# Design review: a minibinder for a Bacillota PadR protein

The target is the transcription regulator PadR N-terminal domain-containing protein from Bacillota.

Target sequence: MNSTQMLKGILEGCLLAVISEEEVYGYEMTQKLELYGFNMVSEGSIYPLLIRMKKEGLVTTTTKSSESGPKRKYYSLTDKGKEQLESFIGIWKDISTSVNKLLEGK

Starting binder sequence: SIKARIYAYIERLQELADNYESPKNRREFAELADAFDAWYEKNKDDPEFKKAFREVARDVFGP

Computed backbone of the complex, before any changes:
């Protein structure tokens, strides 16, 4: 098992967390994940996830214009998306605590 | 074309997501998403692929 395979199981939760910090467009998501140390993210896996997350009502898009630049499409969490993020945080806290306890004895 | 194929992947993924209550559609979505990612990984260093991918991504997911 490599880190990319492990990440696929939690990538939706990580995307929810990135989007919750501020409005972002799709290209920024990979860059923001890299800033947190996720150097194994495939851009080819992010776009299908965004499609699913939007259709499931977890995210919404907003088009914004700058005075001198092109329009930009930004992602933000819906109320359902915020609830899903809170659930993920709780589940991850429990799982990570258990995994760390198990691995501590190795 | 590379762009046409990327749009076809995205369009089909969106169609499957529109009817996501079906277990068959959820399975097909996962399989198609895996195929798209595998195709991306195989071609991501090809200049023509990179250009086409960025153009479609800007169009579909924002600049």
């Amino acid at each position: 098992m490599n880190s990319t395979q492990m990440l696929k199981g939690i990538l939706e939760g990580c995307l929810l967390a990135v989007i919750s910090e501020e409005e972002v467009y799709g290209y920024e998501m990979t860059q923001k994940l890299e800033l947190y140390g996720f150097n194994m993210v495939s851009e080819g896996s992010i776009y299908p996830l965004l499609i699913r997350m939007k259709k499931e009502g977890l995210v919404t898009t907003t088009t914004k214009s700058s005075e001198s630049g092109p329009k930009r499409k930004y992602y933000s969490l819906t109320d359902k998306g915020k609830e899903q993020l809170e659930s993920f945080i709780g589940i991850w806290k429990d799982i990570s605590t258990s995994v760390n306890k198990l691995l501590e004895g190795k | 074309s590379i762009k046409a194929r990327i749009y076809a992947y995205i369009e089909r993924l969106q169609e499957l997501a529109d009817n996501y209550e079906s277990p068959k559609n959820r399975r097909e979505f996962a399989e198609l998403a895996d195929a798209f990612d595998a195709w991306y990984e195989k071609n991501k260093d090809d200049p023509e692929f990179k250009k086409a991918f960025r153009e479609v991504a800007r169009d579909v997911f924002g600049p």

All structures here are predicted, and every change in binding is computed from them, not measured.

Round 1. D18Y/F29M is predicted to bind far worse than the starting design, which serves as the first reference. In the reference, D18 in the binder's first helix forms a salt bridge with target K55, while F29 in its second helix rests against target P48 and R52. The variant cannot be placed on the target with confidence. Losing either the charge pair or the aromatic ring could be responsible, and this round does not separate them.

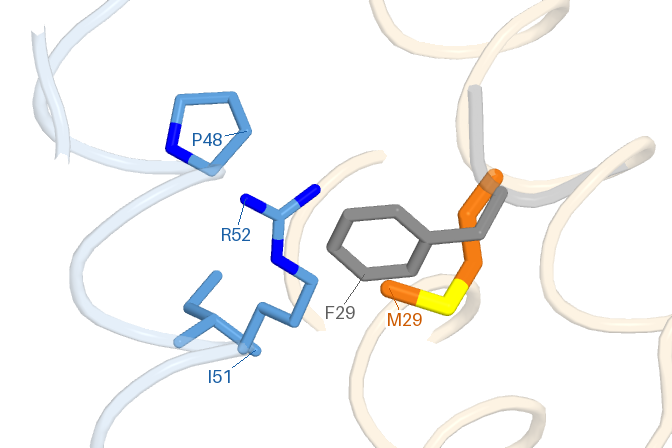
F29M, overlaid on the reference pose near target P48, I51 and R52, with the old side chain gray, the new one orange and target residues blue. In every panel, a dashed line is a polar contact in that particular model; some don't hold up in repeat predictions, and the text doesn't count them.

Round 2. Y40S is inferior by the score. Binder Y40, in the second helix, hydrogen bonds to target E43 and lies against E43 and G44. Serine keeps a hydroxyl but is probably too short to do either job, although there is no reliable model of the new complex to confirm this.

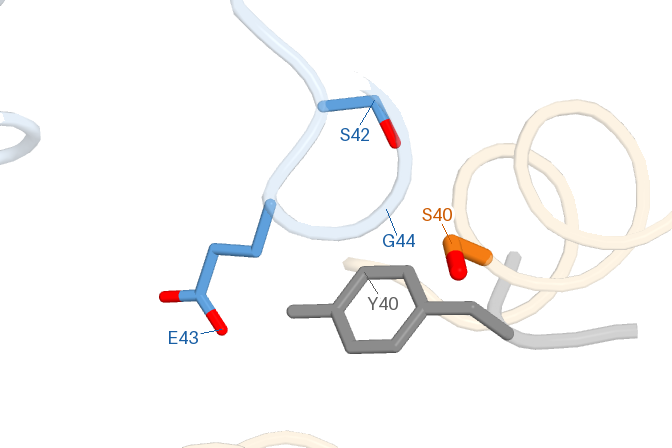
Y40S beside target S42, E43 and G44.

Round 3. D37L is predicted to bind more weakly. From the binder's second helix, D37 hydrogen bonds to target S42 and sits against G44 and S45. Leucine branches in the same way but has no oxygen to accept that bond. Its own contacts are uncertain, so the need for a polar group is an inference.

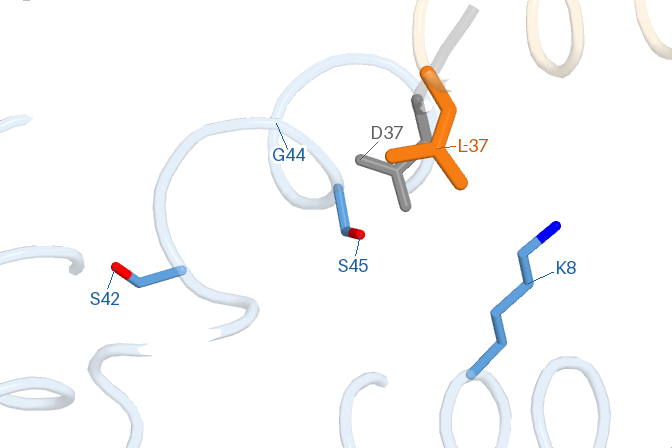
D37L with target K8, S42, G44 and S45.

Round 4. Y40E/G62E is predicted to bind far worse, and its placement is unresolved. Binder Y40 gives up its ring for a negative charge that could repel target E43. G62, in the binder's terminal loop, only grazes target K73, but glutamate there may restrict a backbone that needs to bend. Either replacement could account for the loss.

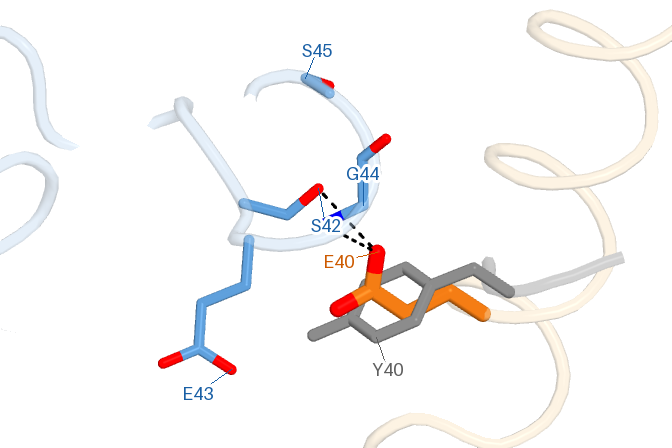
Y40E next to target S42, E43, G44 and S45.

Round 5. Y40K is far inferior by the score. Lysine could in principle pair with target E43, yet no dependable complex emerges. Taken with round 2, this suggests that binder position 40 relies on the broad tyrosine ring lying over target E43 and G44, and that neither a hydroxyl alone nor a complementary charge makes up for it.

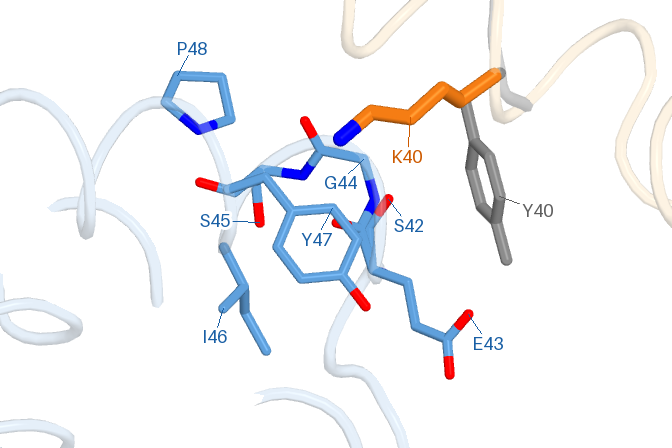
Y40K superimposed on the reference pose, along target residues S42 through P48.

Round 6. With F29V, the design is predicted to bind much more weakly. Binder F29 spans target P48 and R52, whereas the valine variant has no clear docking position. Valine is still hydrophobic, but it is shorter and less suited to a helix, so lost reach or a less stable second helix is a plausible cause.

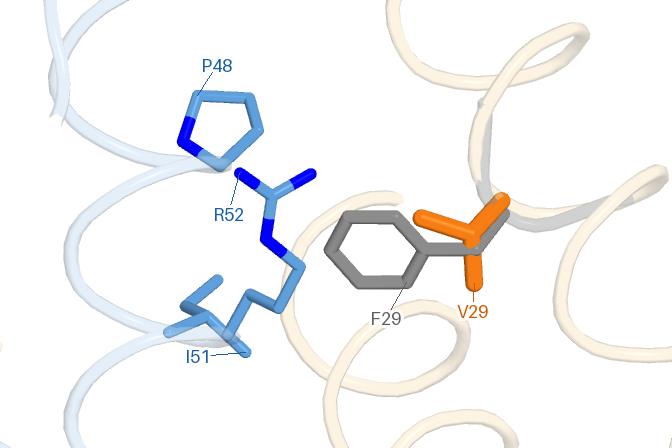
F29V overlaid on the reference pose, facing target P48, I51 and R52.

Round 7. D37T/A57Y is predicted to bind far worse. In the reference, binder D37 hydrogen bonds to target S42, and A57 in the binder's third helix touches target Y47. Threonine may not reproduce the aspartate's bond, and a rigid tyrosine may crowd the target's ring. With both changed and no trustworthy structure, neither can be singled out.

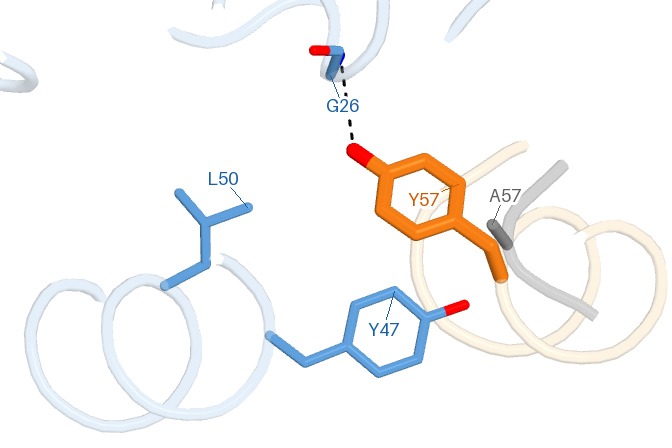
A57Y among target G26, Y47 and L50.

Round 8. F29S/F36N is far inferior by the score. Both phenylalanines project from the binder's second helix onto target P48, with F29 also meeting target R52 and F36 meeting target G44. Aromatic faces suit proline rings and the exposed backbone of glycine. Smaller polar side chains probably strip away that cover, though the variant's arrangement is uncertain and each replacement's share is unknown.

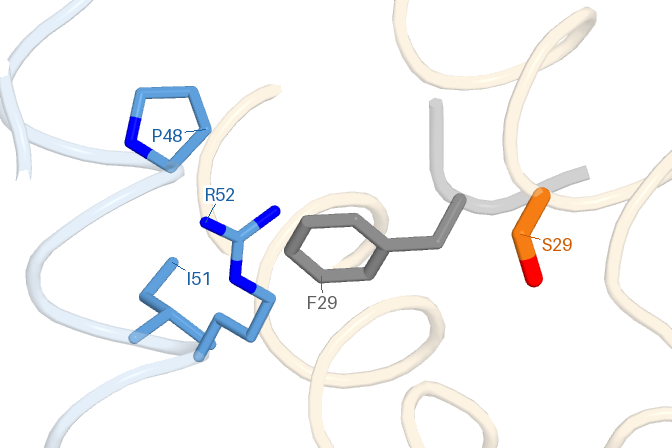
F29S placed on the reference pose by target P48, I51 and R52.

Round 9. Y20R is about level by the score, and the reference stays. Y20, in the loop after the binder's first helix, leans on target R52. Arginine keeps that contact and reaches target E56 to form a salt bridge, but it also brings a positive charge close to R52. The attraction and repulsion may roughly cancel.

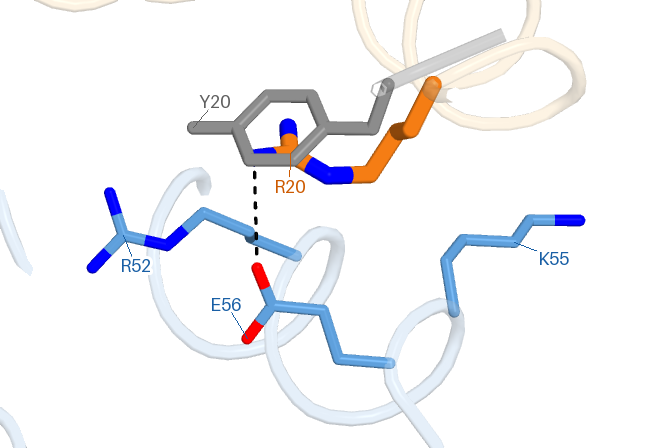
Y20R with target R52, K55 and E56.

Round 10. Y20E is predicted to bind worse. Glutamate offers a charge opposite to that of target R52, which the tyrosine touches, but the variant finds no convincing position. Since arginine is tolerated at binder position 20, charge matching with R52 does not explain the results. A large side chain able to lie along it may matter more.

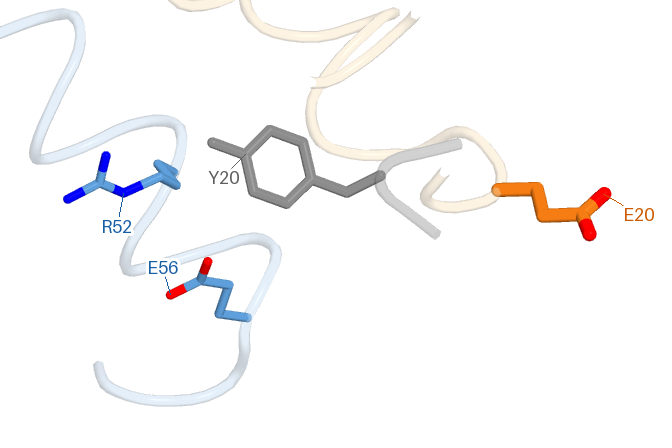
Y20E superimposed on the reference pose near target R52 and E56.

Round 11. E41Q/A57M is predicted to bind better and becomes the reference. Binder Q41, in the second helix, hydrogen bonds to target S42 just as glutamate does, and binder M57 meets target Y47 as alanine does. The partners are unchanged, so they do not explain the gain. Flexible methionine may fit the target's ring more fully, or glutamine may ease repulsion near target E43. Both replacements go forward without separate credit.

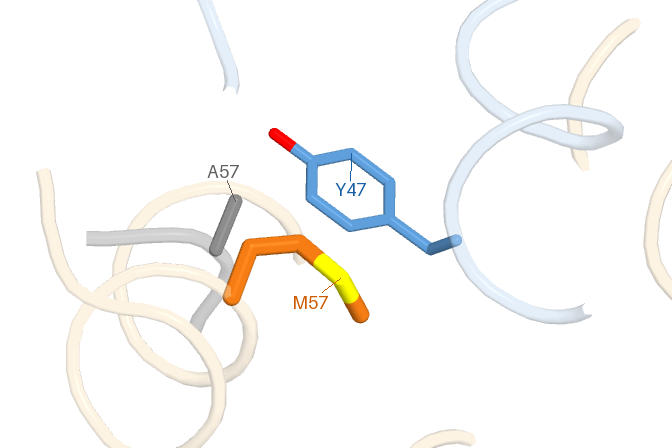
A57M beside target Y47.

Round 12. I10K/F36Y is predicted to bind much more weakly than the new reference, with no reliable bound structure. I10, in the binder's first helix, has only a slight contact with target I51, while binder F36 covers target G44 and P48. Lysine may bring charge into a nonpolar region, and tyrosine's hydroxyl may lack room or a partner. Either could be at fault.

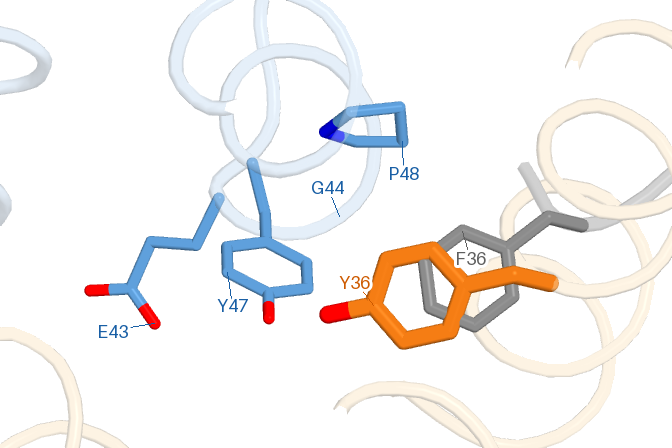
F36Y with target E43, G44, Y47 and P48.

Round 13. Y20S is far inferior by the score. Serine probably cannot reach from the binder's loop to target R52 as tyrosine does, although the new interface is unresolved. This fits the other replacements at this position if size is what counts: long arginine holds level, while the smaller glutamate and serine lose ground.

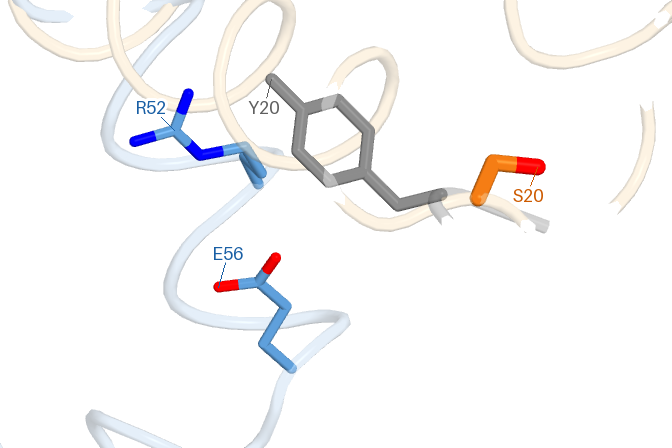
Y20S overlaid on the reference pose with target R52 and E56.

Round 14. P63D is predicted to bind far more tightly and is carried into the reference. Proline, the binder's last residue, simply rests on target R72. Aspartate nestles against target Y25, G26 and Y47, hydrogen bonds to Y47 and to the backbone of G26 and Y27, and bonds to R72 through its own backbone. Target G26 and Y27 begin a helix, where free backbone NH groups welcome a carboxylate, which likely explains much of the gain. Binder G62 also gains a backbone-to-backbone hydrogen bond with target K73. The improvement comes even though binder D18 loses its contact and salt bridge with target K55, and binder F61 no longer touches target L50.

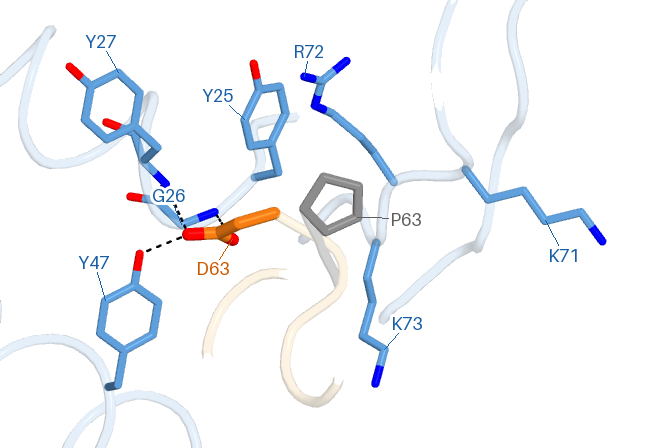
P63D among target Y25, G26, Y27, Y47, R72 and K73.

Round 15. D37E is predicted to bind far worse. In the current reference, binder D37 hydrogen bonds to target S42 and the backbone of S45 while fitting against G44 and S45. Glutamate keeps the charge and adds just a methylene, yet the complex can no longer be modelled with confidence. Alongside D37L, this suggests a site that needs both the carboxylate and the short reach of aspartate.

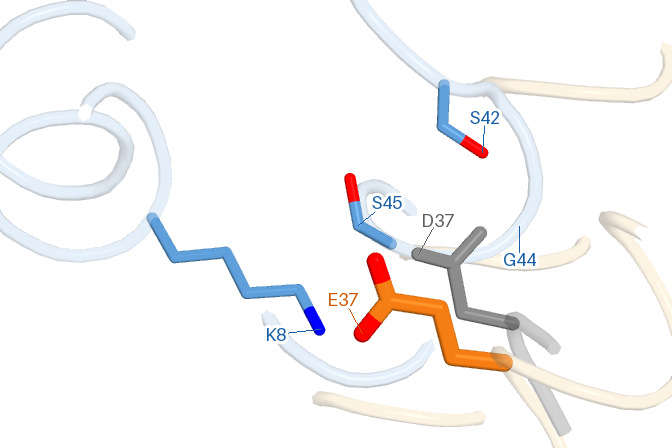
D37E placed on the reference pose near target K8, S42, G44 and S45.

Round 16. Q14E leaves predicted binding about the same and is not adopted. Both residues reach from the binder's first helix to target I51. They are nearly identical in shape, so this contact seems to depend little on whether the side chain ends in an amide or a charge.

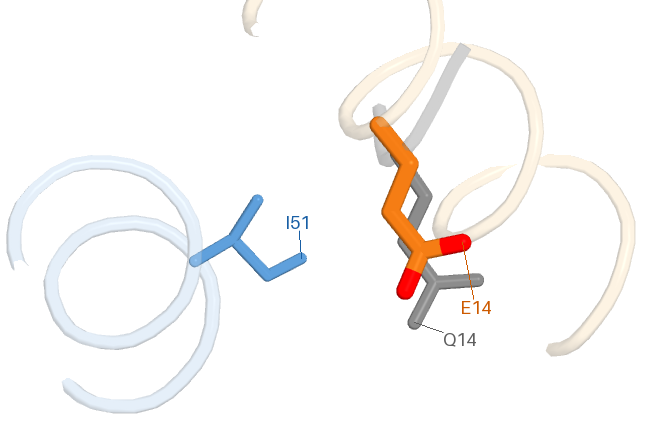
Q14E next to target I51.

Round 17. L13F is comparable by the score, so leucine stays. L13, in the binder's first helix, touches target P48, and phenylalanine extends to target I51 as well. Elsewhere, binder D18 regains its salt bridge with target K55, binder Y20 hydrogen bonds to target R52, and binder D63 meets target Y27. However, binder F29 loses contact with target I51, as does binder A33 with target P48. The larger ring appears to redistribute contacts without a net benefit.

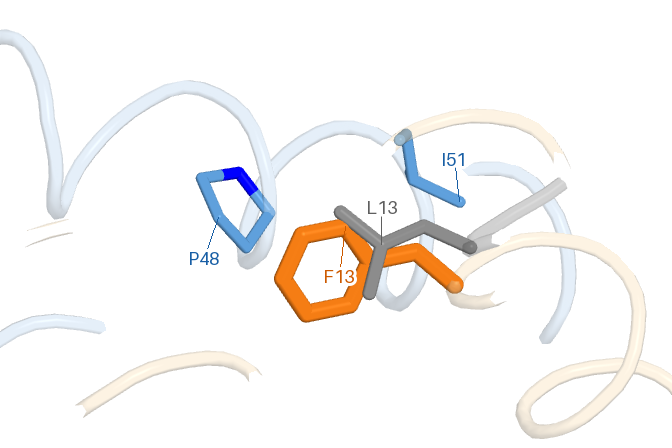
L13F facing target P48 and I51.

Round 18. F36W is predicted to bind much more weakly. Binder F36 lies against target G44 and P48, where there may be no space for tryptophan's fused rings. No dependable structure shows a clash directly, but a snug site would also be consistent with round 12, where tyrosine is part of an unfavorable pair.

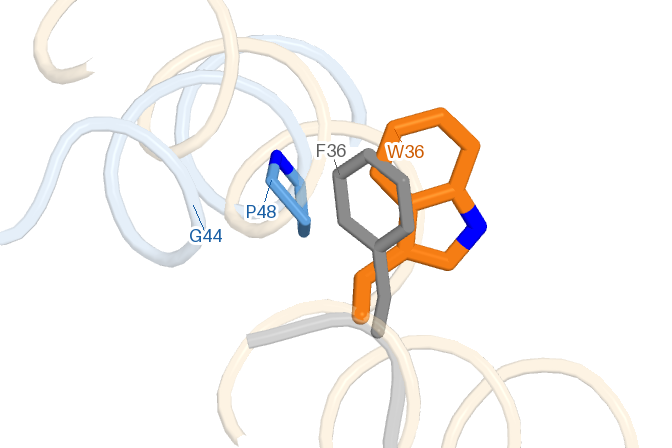
F36W superimposed on the reference pose by target G44 and P48.

Round 19. A30D is predicted to bind about equally well and is not kept. A30, in the binder's second helix, has no consistent target contact, whereas aspartate forms a salt bridge with target R52. The attraction may do little more than repay the cost of drawing both charges away from water.

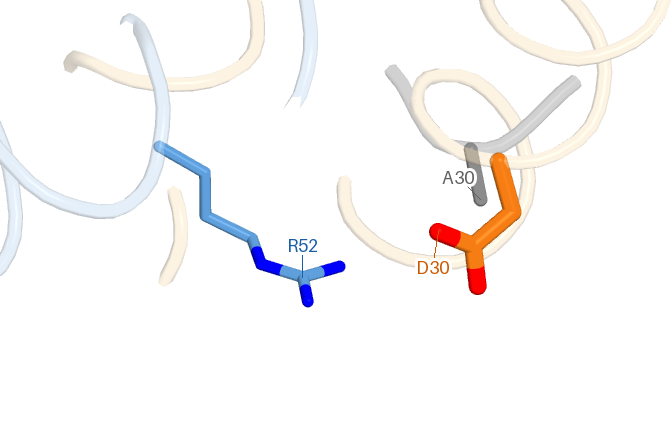
A30D beside target R52.

The best design overall is the reference from round 14, carrying E41Q/A57M/P63D. It is predicted to bind far better than the starting design, and its interface is modelled with confidence.

Final binder sequence: SIKARIYAYIERLQELADNYESPKNRREFAELADAFDAWYQKNKDDPEFKKAFREVMRDVFGD

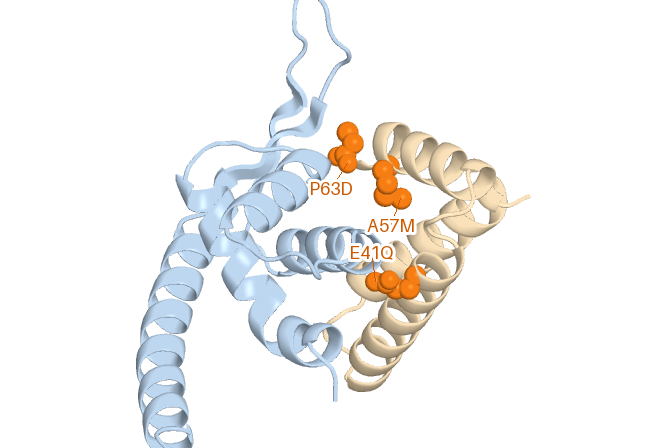
The whole final complex, with the target pale blue, the binder pale orange and the side chains of E41Q/A57M/P63D as orange spheres.

The predictions favor a binder that covers the target helix around G44, Y47, P48 and I51 with well-fitted nonpolar side chains. They prefer phenylalanine at binder positions 29 and 36, tyrosine at 40, and a large residue, tyrosine or arginine, at 20 beside target R52. Binder F53 and F61 add aromatic contact with target Y47, though neither is tested. Methionine at 57 and glutamine at 41 are favored as a pair.

They also favor precisely placed aspartates that bond to the target's backbone: binder D37 by target S42 and S45, and binder D63 at target G26 and Y27, the clearest gain from a single replacement. There is more freedom at binder position 13, which accepts leucine or phenylalanine, and at 14, which accepts glutamine or glutamate.

The predictions argue against shrinking binder residues 20, 29 or 40, enlarging 36, and lengthening or removing the carboxylate at 37. They give little reason to add a charge merely because the target has an opposite one nearby, which brings no gain at binder position 30 and a loss where it displaces a tyrosine at 20 or 40.